# Mutating a minibinder against the ATP synthase epsilon chain

The target is the ATP synthase epsilon chain from Bifidobacteriaceae.

Target sequence: MASEKPTMKVNIVAADRPIWSGTAYSVIIPASNGQMGILPEHEPVLTVIEHGSVRVKSTSGHQHVFTVTDGFAAFDSNSLTVAVERCTDDEEPQDAADSGASAGSGASADAE

Starting binder: QNPPLAAFFEILQSAGSKKELKEIVRDFREYFHSEAKRQGISSKRAIRKIDRVLDKMEEFILNQ

A model of the two together, with the target as the first chain:
């Protein structure tokens, strides 16, 4: 599907549970000095995450938004891990699409 | 030596004992601290955020 478009592996976890994993075209994280975009084949980086939104443009065609608290993100070997203290489930109730479909948009739904 | 970053949470959950969990957490902590230093991140505050997340993950798994 993304034969010309590069992708990266993404794993988002909270201290108490996995949040989302899959492949993505891009991720935007709330770094300490503003929003930071991560693209496939980005150079290795580690950064601190502030309270804010993590936005994932998944290869499945969906965009996911997770509200997170303090943590960090690490990118290496074309894999991004976002590890945070908490992810709130009620941050995007206004995106009613999740309530209309299964709430599993963050599960391994795009495991392909 | 490098734990695979993409399987971070799965590897933590695979621990078969408290001792094994502590070793896995130590390995990841050393990895993340090393990466922070490599990138010039020396802030004690930044290092504490990394450690706090790892500590909470360890605590959660021990208390499940």
């Amino acid at each position: 599907m993304a034969s010309e478009k590069p992708t990266m592996k993404v794993n988002i976890v909270a201290a108490d549970r996995p949040i989302w994993s899959g492949t993505a075209y891009s991720v935007i994280i709330p770094a300490s000095n503003g929003q930071m975009g991560i693209l496939p084949e980005h150079e290795p980086v580690l950064t601190v995450i502030e309270h804010g939104s993590v936005r994932v443009k998944s290869t499945s065609g969906h965009q996911h938004v997770f509200t997170v608290t303090d943590g960090f993100a690490a990118f290496d070997s074309n894999s991004l891990t976002v590890a945070v203290e908490r992810c709130t489930d009620d941050e995007e109730p206004q995106d009613a699409a999740d309530s209309g479909a299964s709430a599993g948009s963050g599960a391994s739904a795009d495991a392909e | 030596q490098n734990p695979p970053l993409a399987a971070f949470f799965e590897i933590l959950q695979s621990a078969g004992s408290k001792k094994e969990l502590k070793e896995i957490v130590r390995d990841f902590r050393e990895y993340f601290h090393s990466e922070a230093k490599r990138q010039g991140i020396s802030s004690k505050r930044a290092i504490r955020k990394i450690d706090r997340v790892l500590d909470k993950m360890e605590e959660f798994i021990l208390n499940q």

All structures and binding outcomes here are computational predictions, not measurements.

## F8L/K56L

Predicted affinity after F8L/K56L stands level with that of the starting design. Binder position 8, in helix 1, only grazes the target with either side chain. In helix 3, leucine keeps the lysine's packing against target E85 and also reaches target A15. Neither mutation is kept.

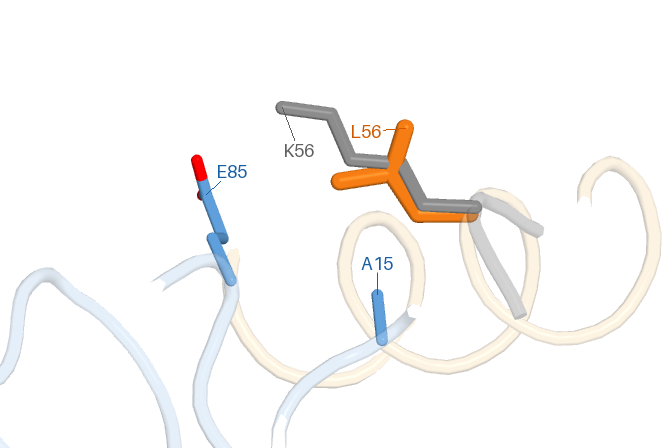
K56L beside target A15 and E85, with the old side chain gray, the new one orange and target residues blue. The close-ups each come from a single predicted structure, whose polar contacts are dashed; the text counts only contacts that most of the models share.

## Q39H

With Q39H, the model puts the binder on par with the starting design. This helix 2 glutamine packs against target V45 and L46; histidine trades L46 for packing and a backbone hydrogen bond at target P44. The exchange seems even, and glutamine stays.

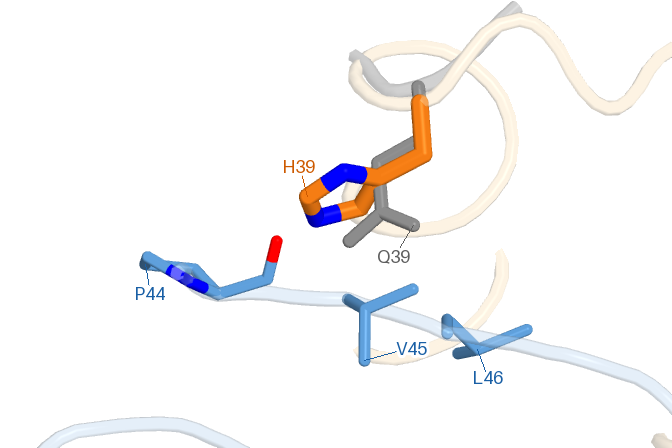
Q39H with target P44, V45 and L46.

## L5A/Y31F/K56L

L5A/Y31F/K56L leaves a weaker predicted binder. The binder's loop residue L5 lies against target A74 and F75, with a backbone hydrogen bond to T81, whereas alanine only brushes target N11 and V13. Y31F removes the hydroxyl and the hydrogen bond to target D76. Either loss could matter, while binder L56 still packs on target E85.

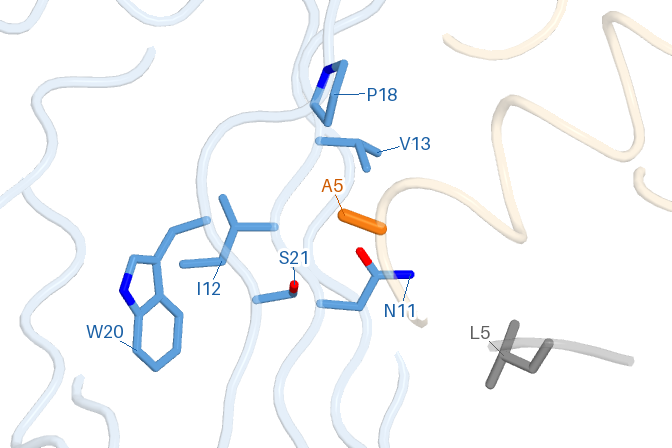
L5A near target N11, V13 and P18, with the old binder laid onto the new pose.

## L5F/F32A/I41P

The binder with L5F/F32A/I41P should bind less avidly than the starting design. Binder F32, in helix 2, covers the hydrophobic patch of target L46, F72 and A74, which alanine largely vacates. The new F5 reaches that patch but apparently cannot compensate, and proline at loop position 41 loses target L46.

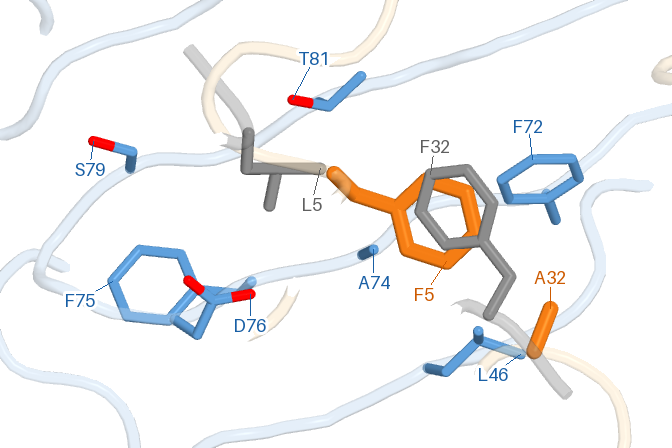
L5F and F32A with target L46, F72, A74 and nearby residues.

## F9P/A36S

With F9P/A36S, predicted binding stays put. Proline in helix 1 keeps target V13 and exchanges R17 and P18 for T81, while serine, like alanine, just skims target L46. New backbone hydrogen bonds from binder L5 and A6 to target D76 may offset the lost ring. The starting design remains the best so far.

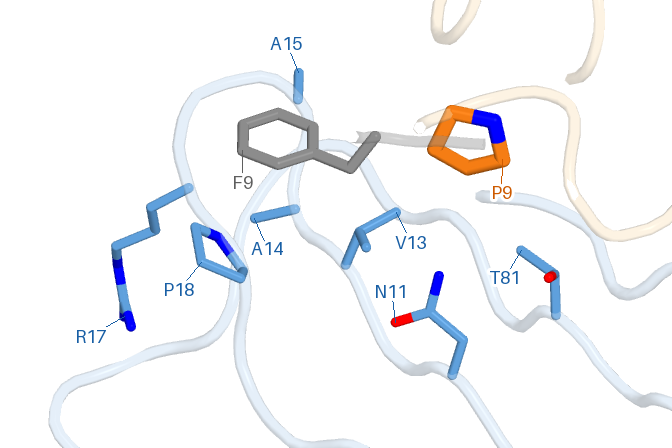
F9P with target V13, R17, P18, T81 and their neighbors.

## G40A/K49A/F60H

Computed affinity after G40A/K49A/F60H stands above that of the starting design, and all three mutations carry forward. In helix 3, histidine preserves the packing on target D16 and adds a hydrogen bond to its backbone, a plausible benefit of a polar ring beside an acidic loop. K49A keeps target V48 but gives up salt bridges to E50 and D70, so these appear dispensable. Binder position 40 makes no steady contact either way. The credit cannot be divided.

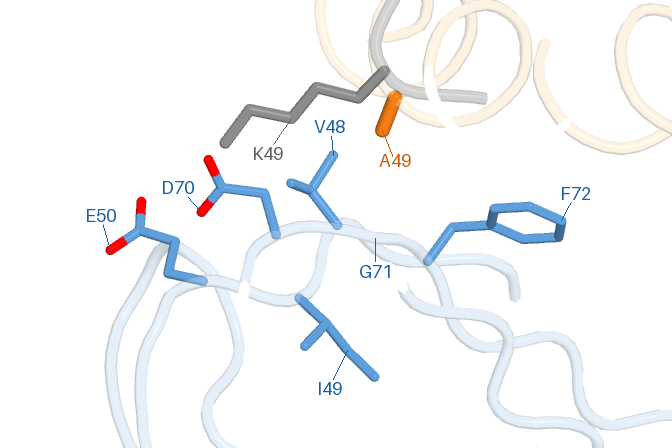
K49A with target V48, E50, D70 and surrounding residues.

## A49G/R52E

With A49G/R52E, the binder is likely far looser than the best design so far, and the model finds no reliable pose. Binder R52 forms a salt bridge with target E85, so glutamate would turn attraction into repulsion. Glycine removes the side chain resting on target V48 and may also destabilize helix 3.

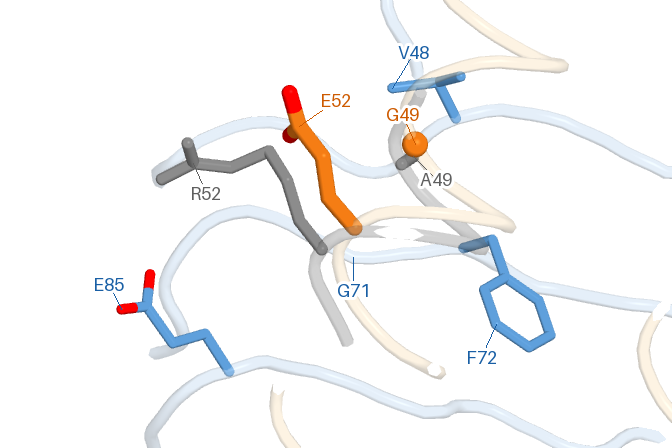
A49G and R52E with target V48, G71, F72 and E85.

## A36W/I50Y/R52K

A36W/I50Y/R52K leaves a much weaker predicted binder, with no trustworthy placement on the target. Binder A36 lies near target L46, and binder I50 packs against L46 and F72, so two large rings may overcrowd this area. Lysine retains the charge facing target E85, though with less reach than arginine.

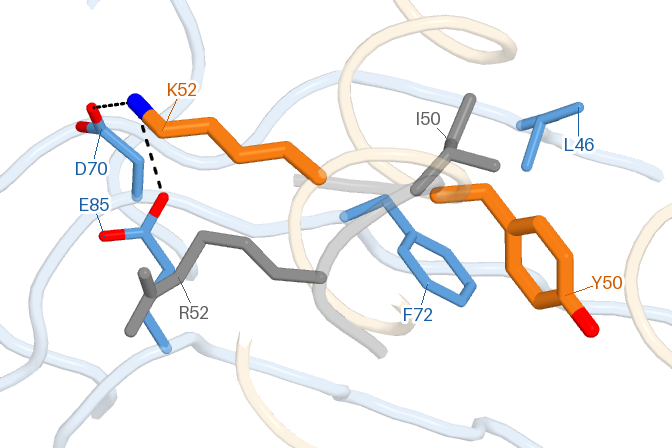
R52K and I50Y with target L46, D70, F72 and E85.

## Q39F

The binder with Q39F should bind more avidly than the best design so far, and takes its place. In this background, glutamine packs on target V45 and hydrogen bonds to its backbone. Phenylalanine gives up that bond and lies across target P44 and V45, while binder A40 now meets target L46. Since histidine brought no predicted gain earlier, the ring's hydrophobicity probably matters.

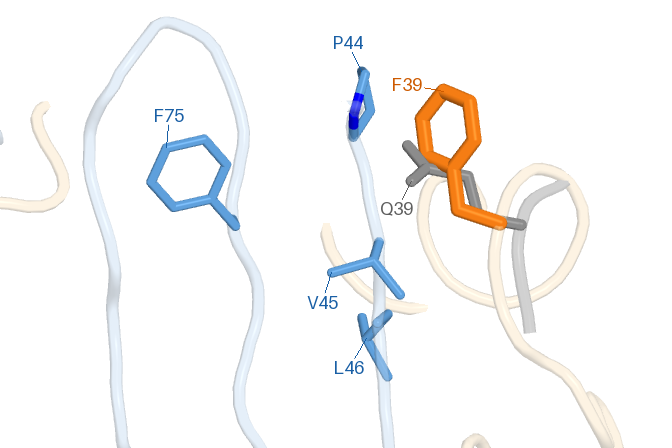
Q39F with target P44, V45, L46 and F75.

## E35D/I41V/I50D

With E35D/I41V/I50D, predicted binding drops sharply and no convincing pose emerges. The chief suspect is I50D, which would bury a charge against target L46 and F72, but it is not tested alone. E35D retains a negative charge near target D76, and I41V trims a binder residue that hardly reaches the target.

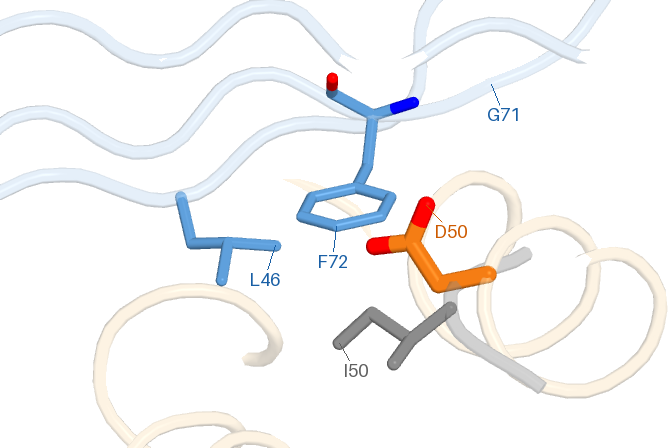
I50D near target L46, G71 and F72, with the variant laid onto the earlier design's pose.

## E35D/A36G

Modelled affinity after E35D/A36G stands below that of the best design so far. Binder A36 now packs on target L46, and glycine loses that contact while probably loosening helix 2. Aspartate at 35 has no steady partner, and binder A40 also leaves L46. A new salt bridge from binder R38 to target D76 seems insufficient compensation.

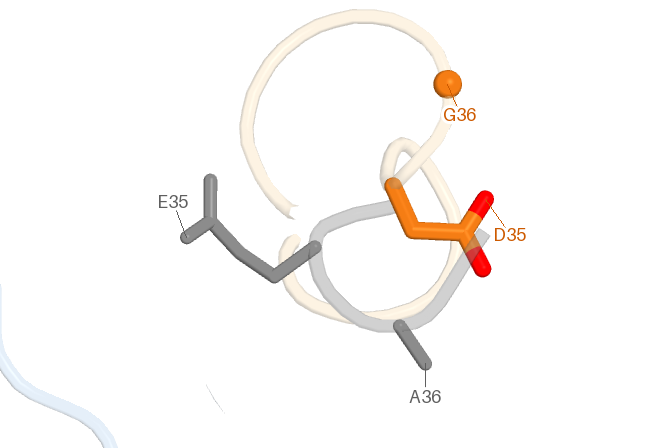
E35D and A36G, with the old binder laid onto the new pose and no target residue close enough to draw.

## F28Y/K56L

With F28Y/K56L, the binder is likely far tighter than the best design so far, and both mutations are kept. The contacts explain little of this. Binder position 28, in helix 2, has no steady target contact as either residue, and L56 packs on target E85 as lysine did. Binder F32 gains target T81 and binder E35 packs against target D76, suggesting a subtle reseating. K56L appeared earlier without a predicted gain, but in different company, so neither mutation can claim this one.

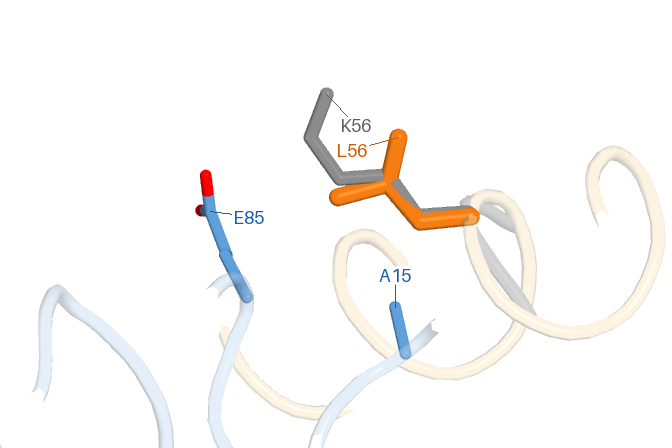
K56L with target A15 and E85.

## R45E

R45E leaves an equally good predicted binder and is not adopted. The helix 3 arginine forms a salt bridge with target E50, whereas glutamate only skirts target V48. Tolerance of a charge reversal suggests that this bridge contributes little.

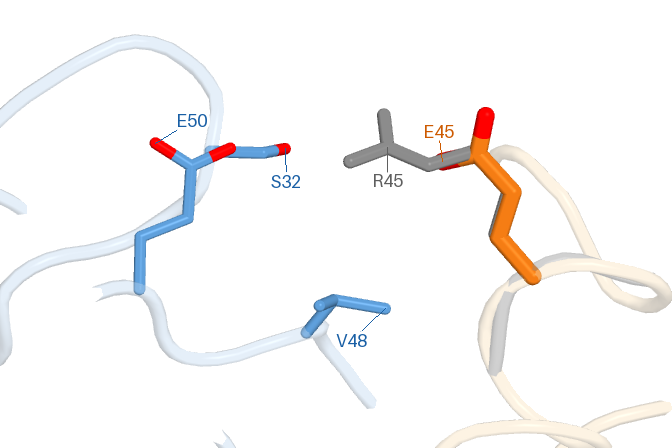
R45E with target S32, V48 and E50.

## E35P/F39Y/I61L

The binder with E35P/F39Y/I61L should bind far less avidly than the best design so far. Position 35 loses target D76, position 39 loses target P44 and V45, and binder F32 slips off target A74 and T81. Proline may distort helix 2, though the tyrosine hydroxyl could contribute too. Binder position 61 has no steady contact before or after.

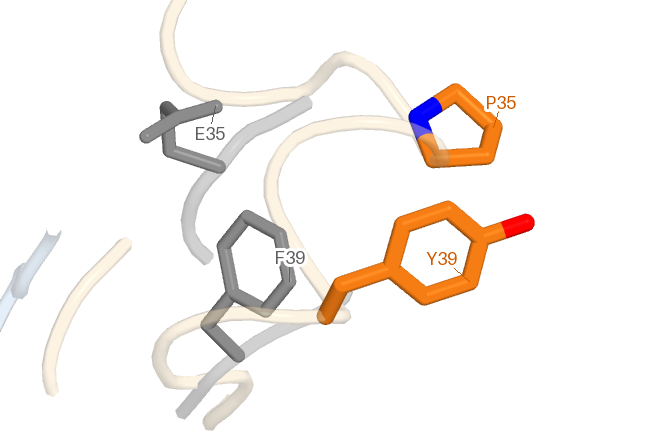
F39Y and E35P, with the old binder laid onto the new pose and no target residue close enough to draw.

## F39H/H60F

With F39H/H60F, predicted binding goes down. Histidine still covers target P44 and V45, but with a more polar ring, while phenylalanine packs on target D16 without the backbone hydrogen bond. This fits a preference for a hydrophobic ring at binder position 39 and a polar one at 60, although the effects are not separated.

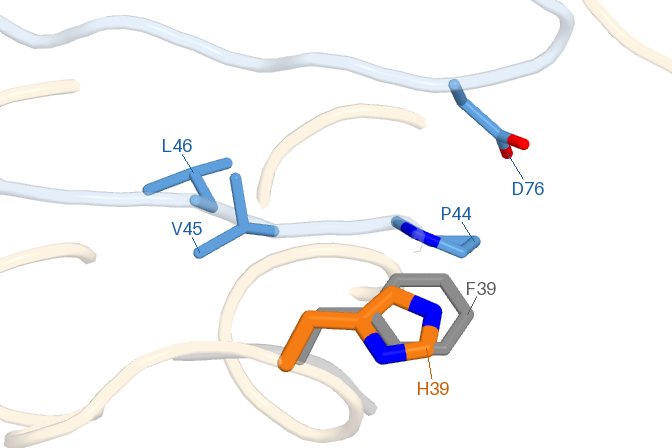
F39H with target P44, V45, L46 and D76.

## F9M/F32D

Predicted affinity after F9M/F32D stands far below that of the best design so far, with no dependable pose. Aspartate replaces the ring that covers target F72, A74 and T81, putting charge on a largely nonpolar surface. Methionine replaces the ring against target D16, R17 and P18. Because position 9 tolerated proline earlier, F32D is the likelier cause.

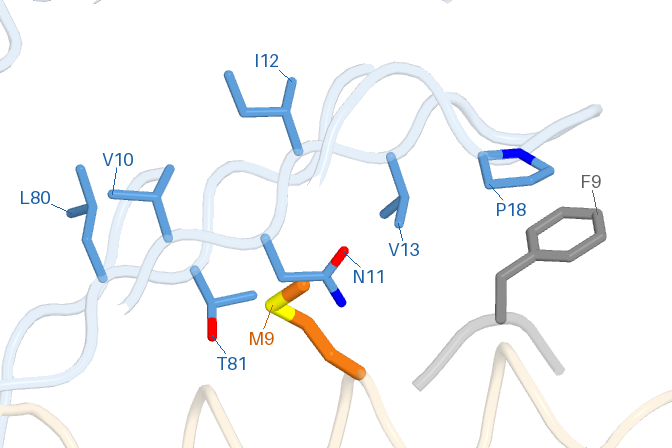
F9M near target N11, V13 and P18, with the variant laid onto the earlier design's pose.

## F8L/F9Y/E35K

With F8L/F9Y/E35K, the binder is likely much looser than the best design so far. Yet tyrosine adds a hydrogen bond to the backbone of target D16, and lysine turns a like-charge pairing with target D76 into a salt bridge. Binder F8 now packs on target V13 and T81, which leucine fails to reproduce, and binder F32 loses T81. That lost packing may matter, but the contacts hardly explain so large a drop.

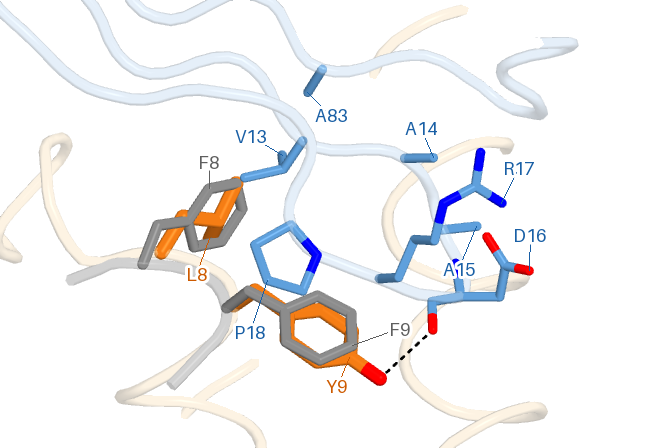
F9Y and F8L with target V13, D16, R17, P18 and nearby residues.

## What this target wants

The best design overall carries F28Y/Q39F/G40A/K49A/K56L/F60H. It has a confidently modelled interface and is predicted to bind far better than the starting design.

Final binder: QNPPLAAFFEILQSAGSKKELKEIVRDYREYFHSEAKRFAISSKRAIRAIDRVLDLMEEHILNQ

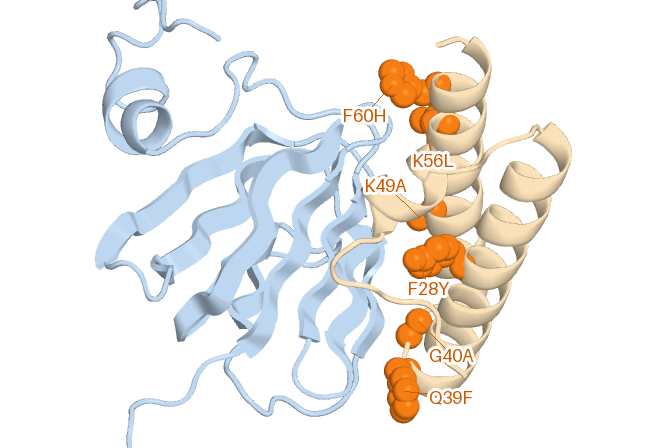
The final complex, with the target pale blue, the binder pale orange and the mutated side chains as orange spheres.

The predictions favor a hydrophobic center, with binder F32, I50 and V53 gathered around target F72, small alanines at 36 and 40 against target L46, and F39 over target P44 and V45. Binder F8 and F9 cover the target from V13 to P18, while the backbone of binder L5 and A6 hydrogen bonds to target N11.

Along helix 3, they favor arginine at 52 for target E85 and histidine at 60 for the backbone of target D16. Y28 and L56 are supported only as a pair, and salt bridges to target E50 appear optional.

They disfavor designs with charge at binder position 32 or 50, an acid at 52, bulky rings at 36 and 50, or new glycines or prolines in helices 2 and 3. These warnings come from combined mutations, so each is an inference.